An arginine juts from a loop between two strands of the target, a DNA-binding protein from Campylobacterota (possibly just one domain of it). The binder, a 67-residue minibinder, meets this loop and the nearby strands and helices with two helices of its own. Every structure and binding effect described here is predicted by computation, not measured.

Target: MENAKPINPKKEKDATRLTTSKLAAQLEMKTNELNKKLVLLGYLEKKNKNFYLTQEGKKAGGTTKSTGTRAYVLWDASMLEKLKEPMA

Starting binder: SAELMREADRLFSSIERRGYRRVRRIARRFGLSRRGRRRLRRFADDVLNDIFQNLMDVVEDIRAAMQ

Co-folded model of the target and the binder:
């Protein structure tokens, strides 16, 4: 039966944490555009050339990771729904 | 793994250093104004940030595949 098709969307959805680049791709945005939106929403702050997770960003579903010298963020997939909403 | 993260860090740091060195060389060679230098630096910041995000995207895919 053809009802096995939801597995693929759920498998993609079950990739539970997304880099900002993957999140941007699913929103059909460039990564730099999404970074700016995340700053405007208060989830990131830009310091010099780098983006850092805020308290609100952590509560929204972001987790900071580091390469040792540079931080980046992994986002819960639930951020997709929050980011599809228009800005107030 | 820790080794993967160290290598990714090393790779991006090299790209970043070379990128900003090129920006400075262009600014000097073509006598860019302070506004022109700022525009070029902003472009480089955006490109390098995009490269970093894509590198981490690949790193996280590799980490997931190693599970």
């Amino acid at each position: 039966m053809e009802n096995a098709k939801p597995i693929n969307p759920k498998k993609e959805k079950d990739a539970t944490r997304l880099t900002t680049s993957k999140l941007a791709a699913q929103l059909e945005m460039k990564t730099n555009e999404l970074n700016k939106k995340l700053v405007l929403l208060g989830y990131l702050e830009k310091k010099n050339k780098n983006f850092y997770l805020t308290q609100e960003g952590k509560k929204a579903g972001g987790t900071t990771k580091s390469t040792g010298t540079r931080a980046y963020v992994l986002w819960d997939a639930s951020m997709l729904e929050k980011l599809k909403e228009p800005m107030a | 793994s820790a080794e993967l993260m160290r290598e990714a860090d090393r790779l991006f740091s090299s790209i970043e250093r070379r990128g900003y060195r090129r920006v400075r060389r262009i600014a000097r060679r073509f006598g860019l104004s302070r506004r022109g230098r700022r525009r070029l630096r902003r472009f480089a910041d955006d490109v390098l940030n995009d490269i970093f995000q894509n590198l981490m995207d690949v790193v996280e895919d590799i980490r997931a595949a190693m599970q």

That arginine is the target's Arg70, initially touched by binder Phe12, Glu16 and Phe52. Each mutant is made from, and compared with, the working design, meaning the best so far. Swaps are always in the binder.

## Asn49 to Glu

Here Asn49 to Glu is examined, at a second-helix position that rests against target Phe51. Binding is predicted to be enhanced by it. Glu49 keeps that contact, hydrogen-bonds to target Asn35 and forms a salt bridge with Arg70, probably helped by its extra length and negative charge. This mutant becomes the working design.

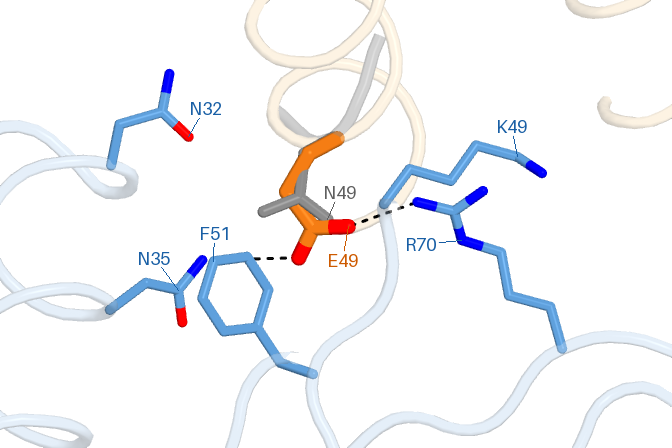
Asn49 to Glu near target Asn35, Phe51 and Arg70, with the old side chain gray, the new one orange and target residues blue. The close-ups each come from a single predicted structure, whose polar contacts are dashed; the discussion ignores those that don't recur across predictions.

## Glu60 to Asp

Glu60, farther along that helix, lies against target Thr19, Tyr72 and Leu74 and hydrogen-bonds to Tyr72. Glu60 to Asp is likely a major setback. The complex can no longer be modelled with confidence. Since the charge is unchanged, the missing methylene suggests that reach matters here.

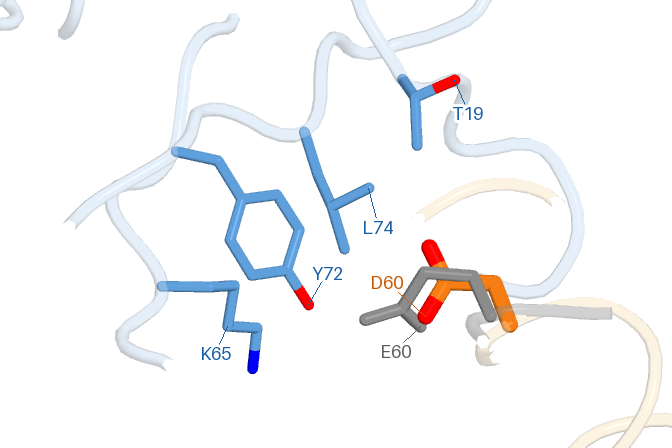
Glu60 to Asp near target Thr19, Tyr72 and Leu74.

## Asp50 to Val, Asn54 to Asp

Asp50 grazes target Thr31 and Asn32, while Asn54 hydrogen-bonds to target Ser21. Asp50 to Val with Asn54 to Asp likely makes a tighter binder. Val50 only brushes Asn32, Asp54 keeps the hydrogen bond, and binder Asp57 settles against Ser21. A charged acceptor may suit the serine better, though the swaps share the credit. Both enter the working design.

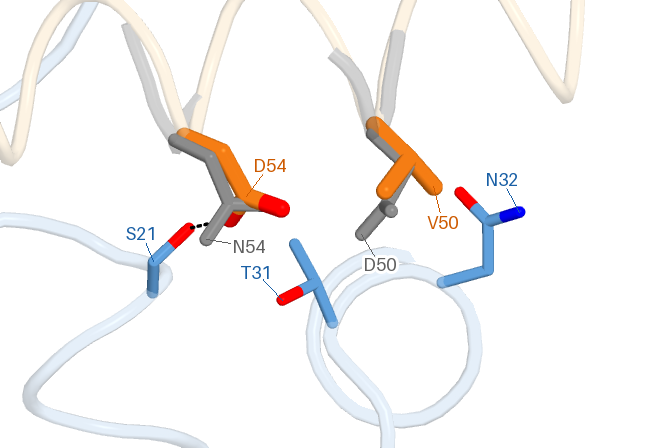
Asp50 to Val and Asn54 to Asp near target Ser21, Thr31 and Asn32.

## Gly36 to Glu, Gln53 to Asn

Gly36 has no lasting target contact; Gln53 touches target Thr31 and makes a backbone hydrogen bond with Ser21. Following Gly36 to Glu and Gln53 to Asn, the target is expected to be bound less well. Glu36 finds no partner and Asn53 keeps both contacts. However, binder Glu49 loses Arg70 and binder Tyr20 leaves target Lys49, so the cost may be indirect.

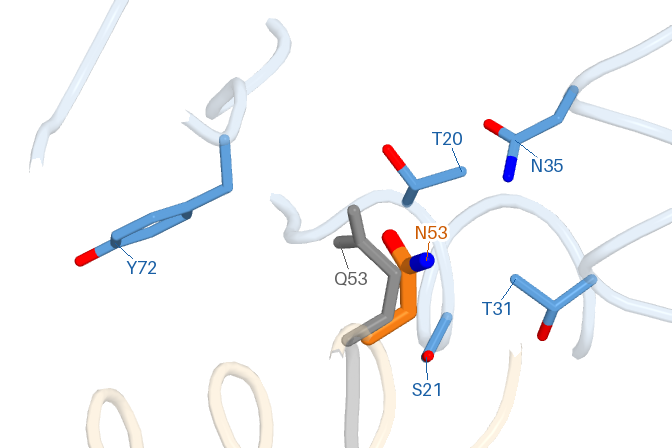
Gln53 to Asn near target Ser21 and Thr31.

## Glu49 to Gln, Asp61 to Asn

Here Glu49 to Gln and Asp61 to Asn are examined, replacing acids paired with target Arg70 and Lys22, respectively. Predicted binding is greatly diminished. Gln49 retains only target Phe51, Asn61 has no steady partner, and binder Asp57 also loses its bridge to Lys22. Stripping charge from two separate places probably explains the drop.

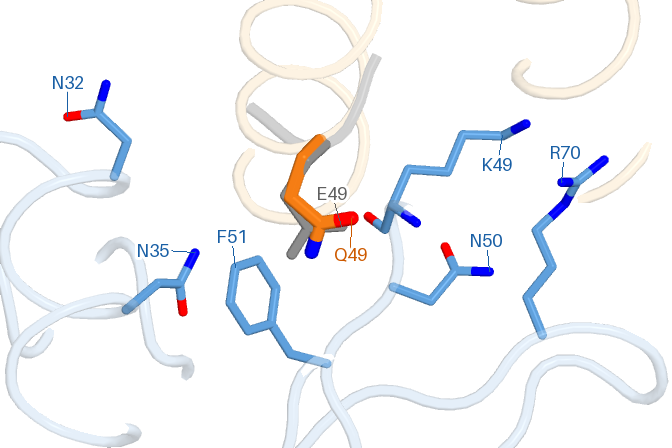
Glu49 to Gln near target Asn35, Phe51 and Arg70.

## Phe52 to Gln

Phe52, on the second helix, nestles among target Thr67, Arg70, Ala71 and Tyr72. Phe52 to Gln is likely a severe setback. No reliable binding arrangement emerges. A flexible, polar amide presumably cannot replace the broad nonpolar ring against this loop and strand.

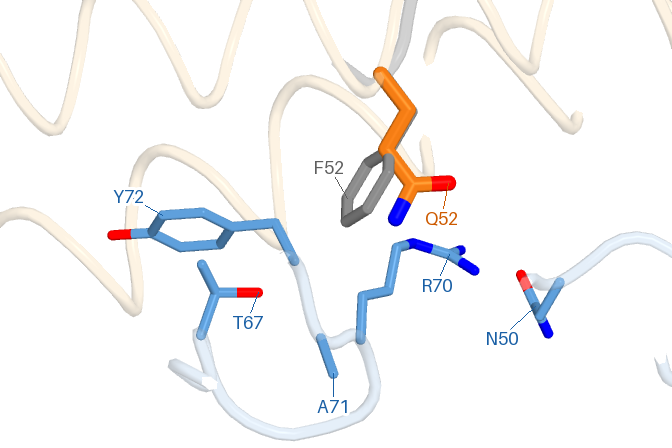
Phe52 to Gln near target Thr67, Arg70, Ala71 and Tyr72.

## Phe12 to Met, Glu60 to Val

Phe12, on the first helix, leans on target Arg70; Glu60 meets target Thr19, Tyr72 and Leu74. Phe12 to Met with Glu60 to Val likely makes a far looser binder. The model finds no dependable placement. Valine is short and cannot hydrogen-bond to Tyr72, which fits the earlier aspartate result, but losing the ring at position 12 may contribute.

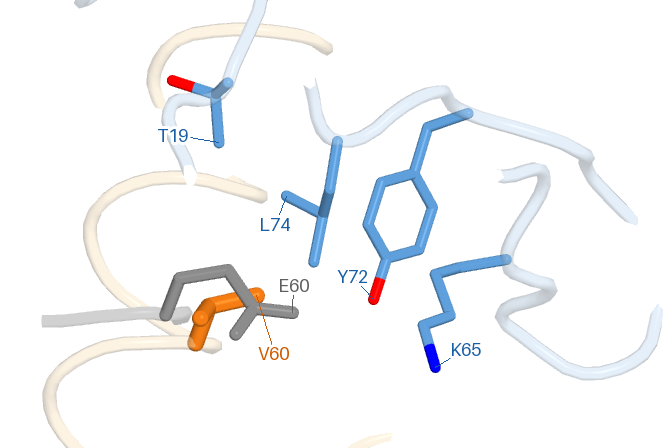
Glu60 to Val near target Thr19, Tyr72 and Leu74.

## Asp46 to Asn, Glu49 to Lys

Asp46 skims target Asn32, and Glu49 engages target Asn35, Phe51 and Arg70. Following Asp46 to Asn and Glu49 to Lys, the target is predicted to be bound much worse. The binder's position becomes uncertain. Repulsion is a plausible cause, since the swaps remove two acids and put a positive charge near Arg70.

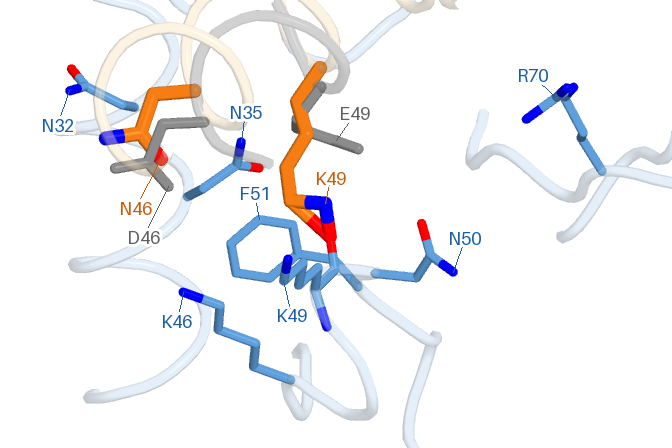
Asp46 to Asn and Glu49 to Lys near target Asn32, Lys49 and Arg70.

## Ser14 to Pro, Glu49 to Asn

Here Ser14 to Pro and Glu49 to Asn are examined. Ser14 has no regular target partner, whereas Glu49 bridges to target Arg70. Computed binding is sharply diminished. Asn49 keeps target Asn35 and Phe51 but lacks the bridge, and binder Phe52 slips off target Ala71. Proline, which cannot donate a backbone hydrogen bond, may also distort the first helix.

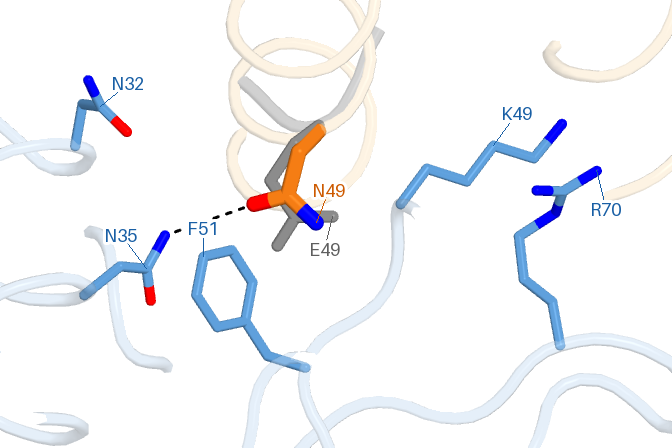
Glu49 to Asn near target Asn35, Phe51 and Arg70.

## Gln53 to Asn

Gln53, which contacts target Ser21 and Thr31, now changes alone. Gln53 to Asn is likely a setback. Both contacts persist, yet the bridge from binder Glu49 to Arg70 again disappears. This swap is thus enough to do harm without Glu36, perhaps by subtly shifting how the helix sits.

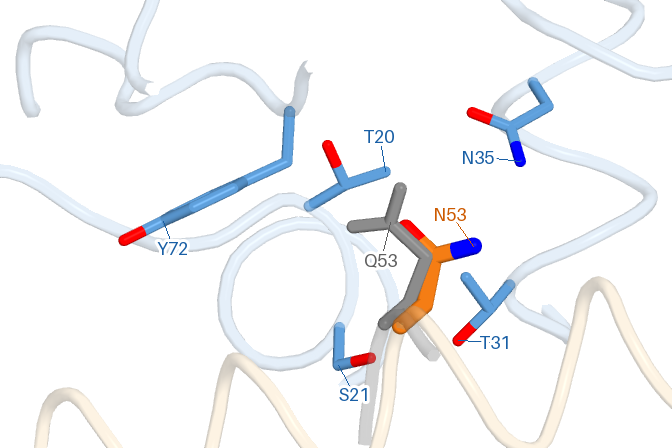
Gln53 to Asn near target Ser21, Thr31 and Asn35.

## Phe12 to Tyr, Asp61 to Glu

Phe12 rests on target Arg70, and Asp61 pairs with target Lys22. Phe12 to Tyr with Asp61 to Glu likely makes a looser binder. Tyr12 adds a hydrogen bond to Arg70 and Glu61 keeps the salt bridge, while binder Glu16 gains target Lys49 and binder Asp57 leaves Ser21. These contacts do not readily explain the decline.

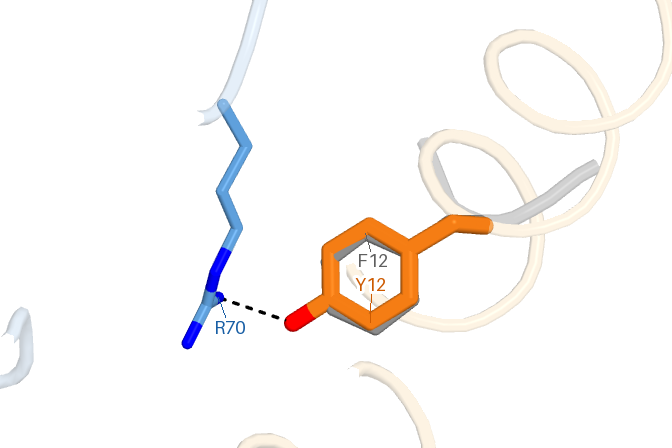
Phe12 to Tyr beside target Arg70.

## Glu49 to Asn, Gln53 to Tyr

One helical turn apart, Glu49 touches target Asn35, Phe51 and Arg70, and Gln53 touches target Ser21 and Thr31. Following Glu49 to Asn and Gln53 to Tyr, the target is expected to be bound more weakly. Tyr53 spreads over Thr31, Asn35 and Phe51 but loses Ser21. Asn49 hydrogen-bonds to Arg70 and the backbone of target Lys49. The new contacts apparently do not repay the lost ones, including the salt bridge.

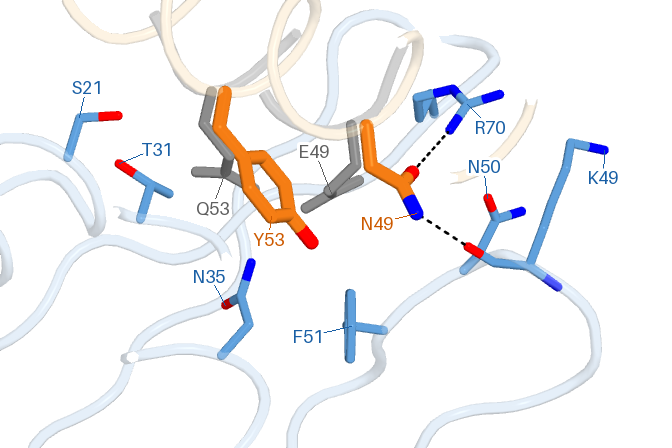
Glu49 to Asn and Gln53 to Tyr near target Thr31, Asn35, Phe51 and Arg70.

## Arg42 to Lys, Asp54 to Asn

Here Arg42 to Lys and Asp54 to Asn are examined. Arg42 has no steady target contact, and Asp54 hydrogen-bonds to target Ser21. Binding is predicted to be diminished. Lys42 remains unpartnered, Asn54 merely grazes Ser21, and binder Asp57 no longer lies against that serine. This points to position 54, though it does not change alone.

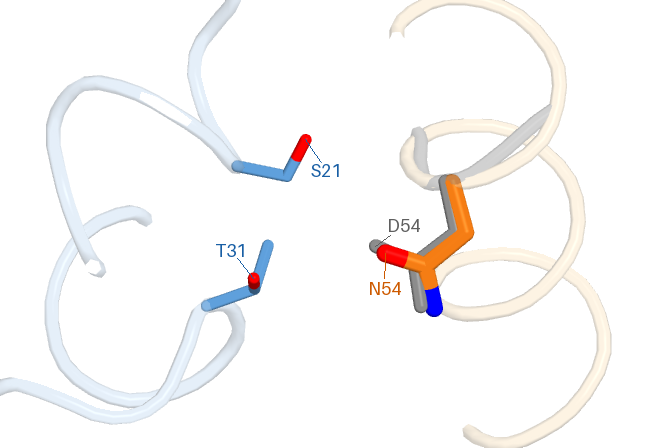
Asp54 to Asn near target Ser21 and Thr31.

## Tyr20 to Gln, Phe52 to Trp

Tyr20, on the first helix, lies along target Lys49; Phe52 sits among target Thr67, Arg70, Ala71 and Tyr72. Tyr20 to Gln with Phe52 to Trp is likely a large setback. Trp52 keeps all four neighbors and hydrogen-bonds to the Ala71 backbone, but Gln20 loses the lysine and binder Asp9 loses its hydrogen bond to Thr67. Crowding by the larger ring, the missing tyrosine, or both could be responsible.

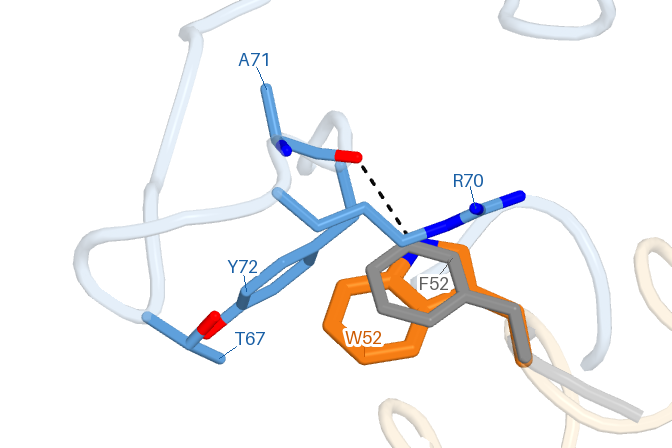
Phe52 to Trp near target Thr67, Arg70, Ala71 and Tyr72.

## Arg29 to Glu

Arg29, on the first helix, makes no sustained contact with the target. Arg29 to Glu likely leaves the binder neither tighter nor looser. Glu29 finds no partner either, suggesting that added negative charge does little away from the site. The working design keeps Arg29.

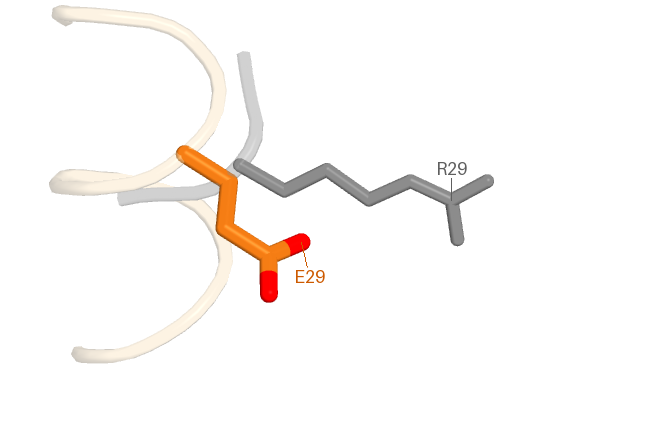
Arg29 to Glu, with no target residue close enough to draw.

## Glu49 to Gly

Glu49 links target Asn35, Phe51 and Arg70. Following Glu49 to Gly, the target is predicted to be bound less well. Gly49 loses all three, and although binder Asp9 and Ser13 take up Arg70, they apparently cannot compensate. This single swap supports the value of the glutamate, though glycine may also loosen the helix.

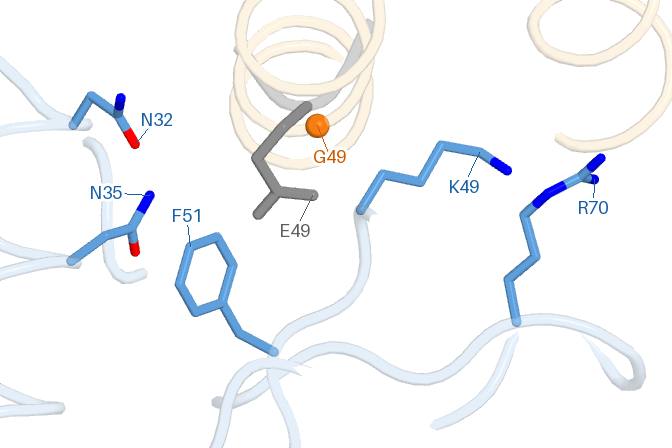
Glu49 to Gly near target Asn35, Phe51 and Arg70.

## Gln53 to Asp, Asp54 to Asn

Here Gln53 to Asp and Asp54 to Asn are examined; both old residues hydrogen-bond with target Ser21. Modelled binding is strongly diminished. Asp53 keeps target Thr31 and bonds to Asn35 instead of Ser21, Asn54 only brushes the serine, and binder Glu49 loses Arg70. Giving up both Ser21 bonds along with that bridge probably compounds the cost.

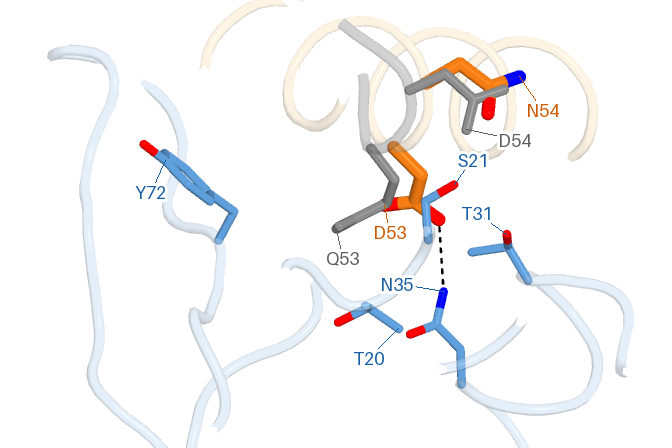
Gln53 to Asp and Asp54 to Asn near target Ser21, Thr31 and Asn35.

## Arg42 to Gln

Arg42, on the second helix, has no consistent target partner. Arg42 to Gln is likely a wash, and it is not kept. Gln42 only skims target Lys46. This tolerance strengthens the inference that Asn54 was the costly swap when paired with Lys42.

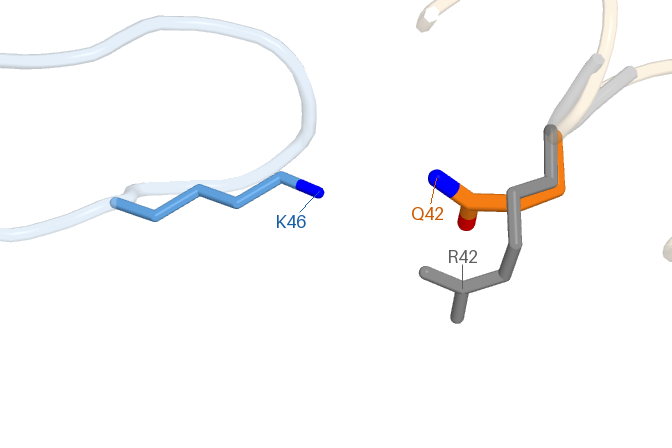
Arg42 to Gln beside target Lys46.

## Asp9 to Glu, Glu49 to Asn

Asp9, on the first helix, touches and hydrogen-bonds to target Thr67 and Thr69, while Glu49 bridges to target Arg70. Asp9 to Glu with Glu49 to Asn likely makes a looser binder. Glu9 keeps only the Thr69 bond, and Asn49 offers Arg70 a neutral hydrogen bond. Either change could outweigh the contacts gained elsewhere.

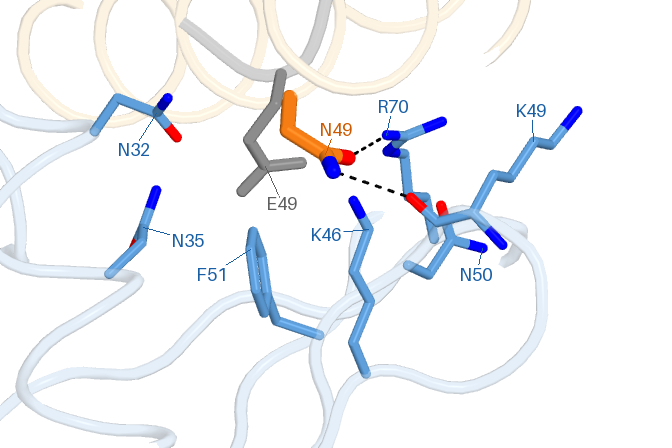
Glu49 to Asn near target Lys49, Phe51 and Arg70.

## What this target wants

The best design carries Asn49 to Glu, Asp50 to Val and Asn54 to Asp. It is predicted to bind far better than the start, with a confidently modelled interface.

Final binder: SAELMREADRLFSSIERRGYRRVRRIARRFGLSRRGRRRLRRFADDVLEVIFQDLMDVVEDIRAAMQ

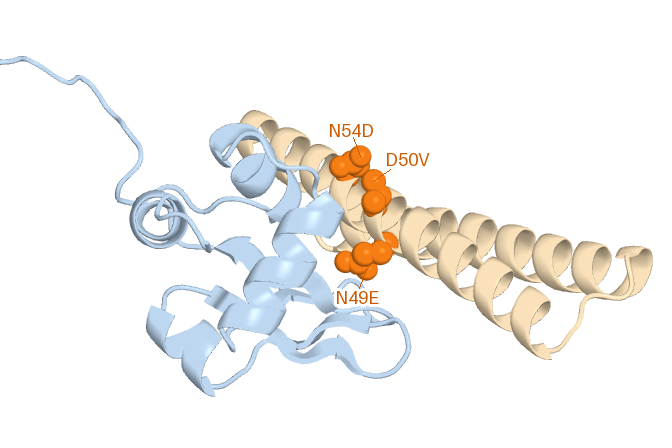
The final complex, with the target pale blue, the binder pale orange and side chains that differ from the start as orange spheres.

The predictions favor a second helix with Phe52 against the target's Thr67 to Tyr72 stretch, and with acids of the right length around it. Glu49 reaches target Asn35, Phe51 and Arg70, and Glu60 spans target Thr19, Tyr72 and Leu74. Gln53 is preferred to the shorter asparagine beside target Ser21 and Thr31.

With less certainty, because these positions change only alongside others, the predictions favor Asp54 at target Ser21 and Asp61 at target Lys22. The same goes for first-helix Asp9 at the target's loop threonines and the rings of Phe12 and Tyr20 on target Arg70 and Lys49. Val50 has no demonstrated benefit of its own, and binder positions 29 and 42 appear tolerant.

The predictions argue against shortening Glu60 or Gln53, putting a polar amide in place of Phe52, removing or reversing the charges that face the target's Arg70 and Lys22, and probably placing proline within a helix.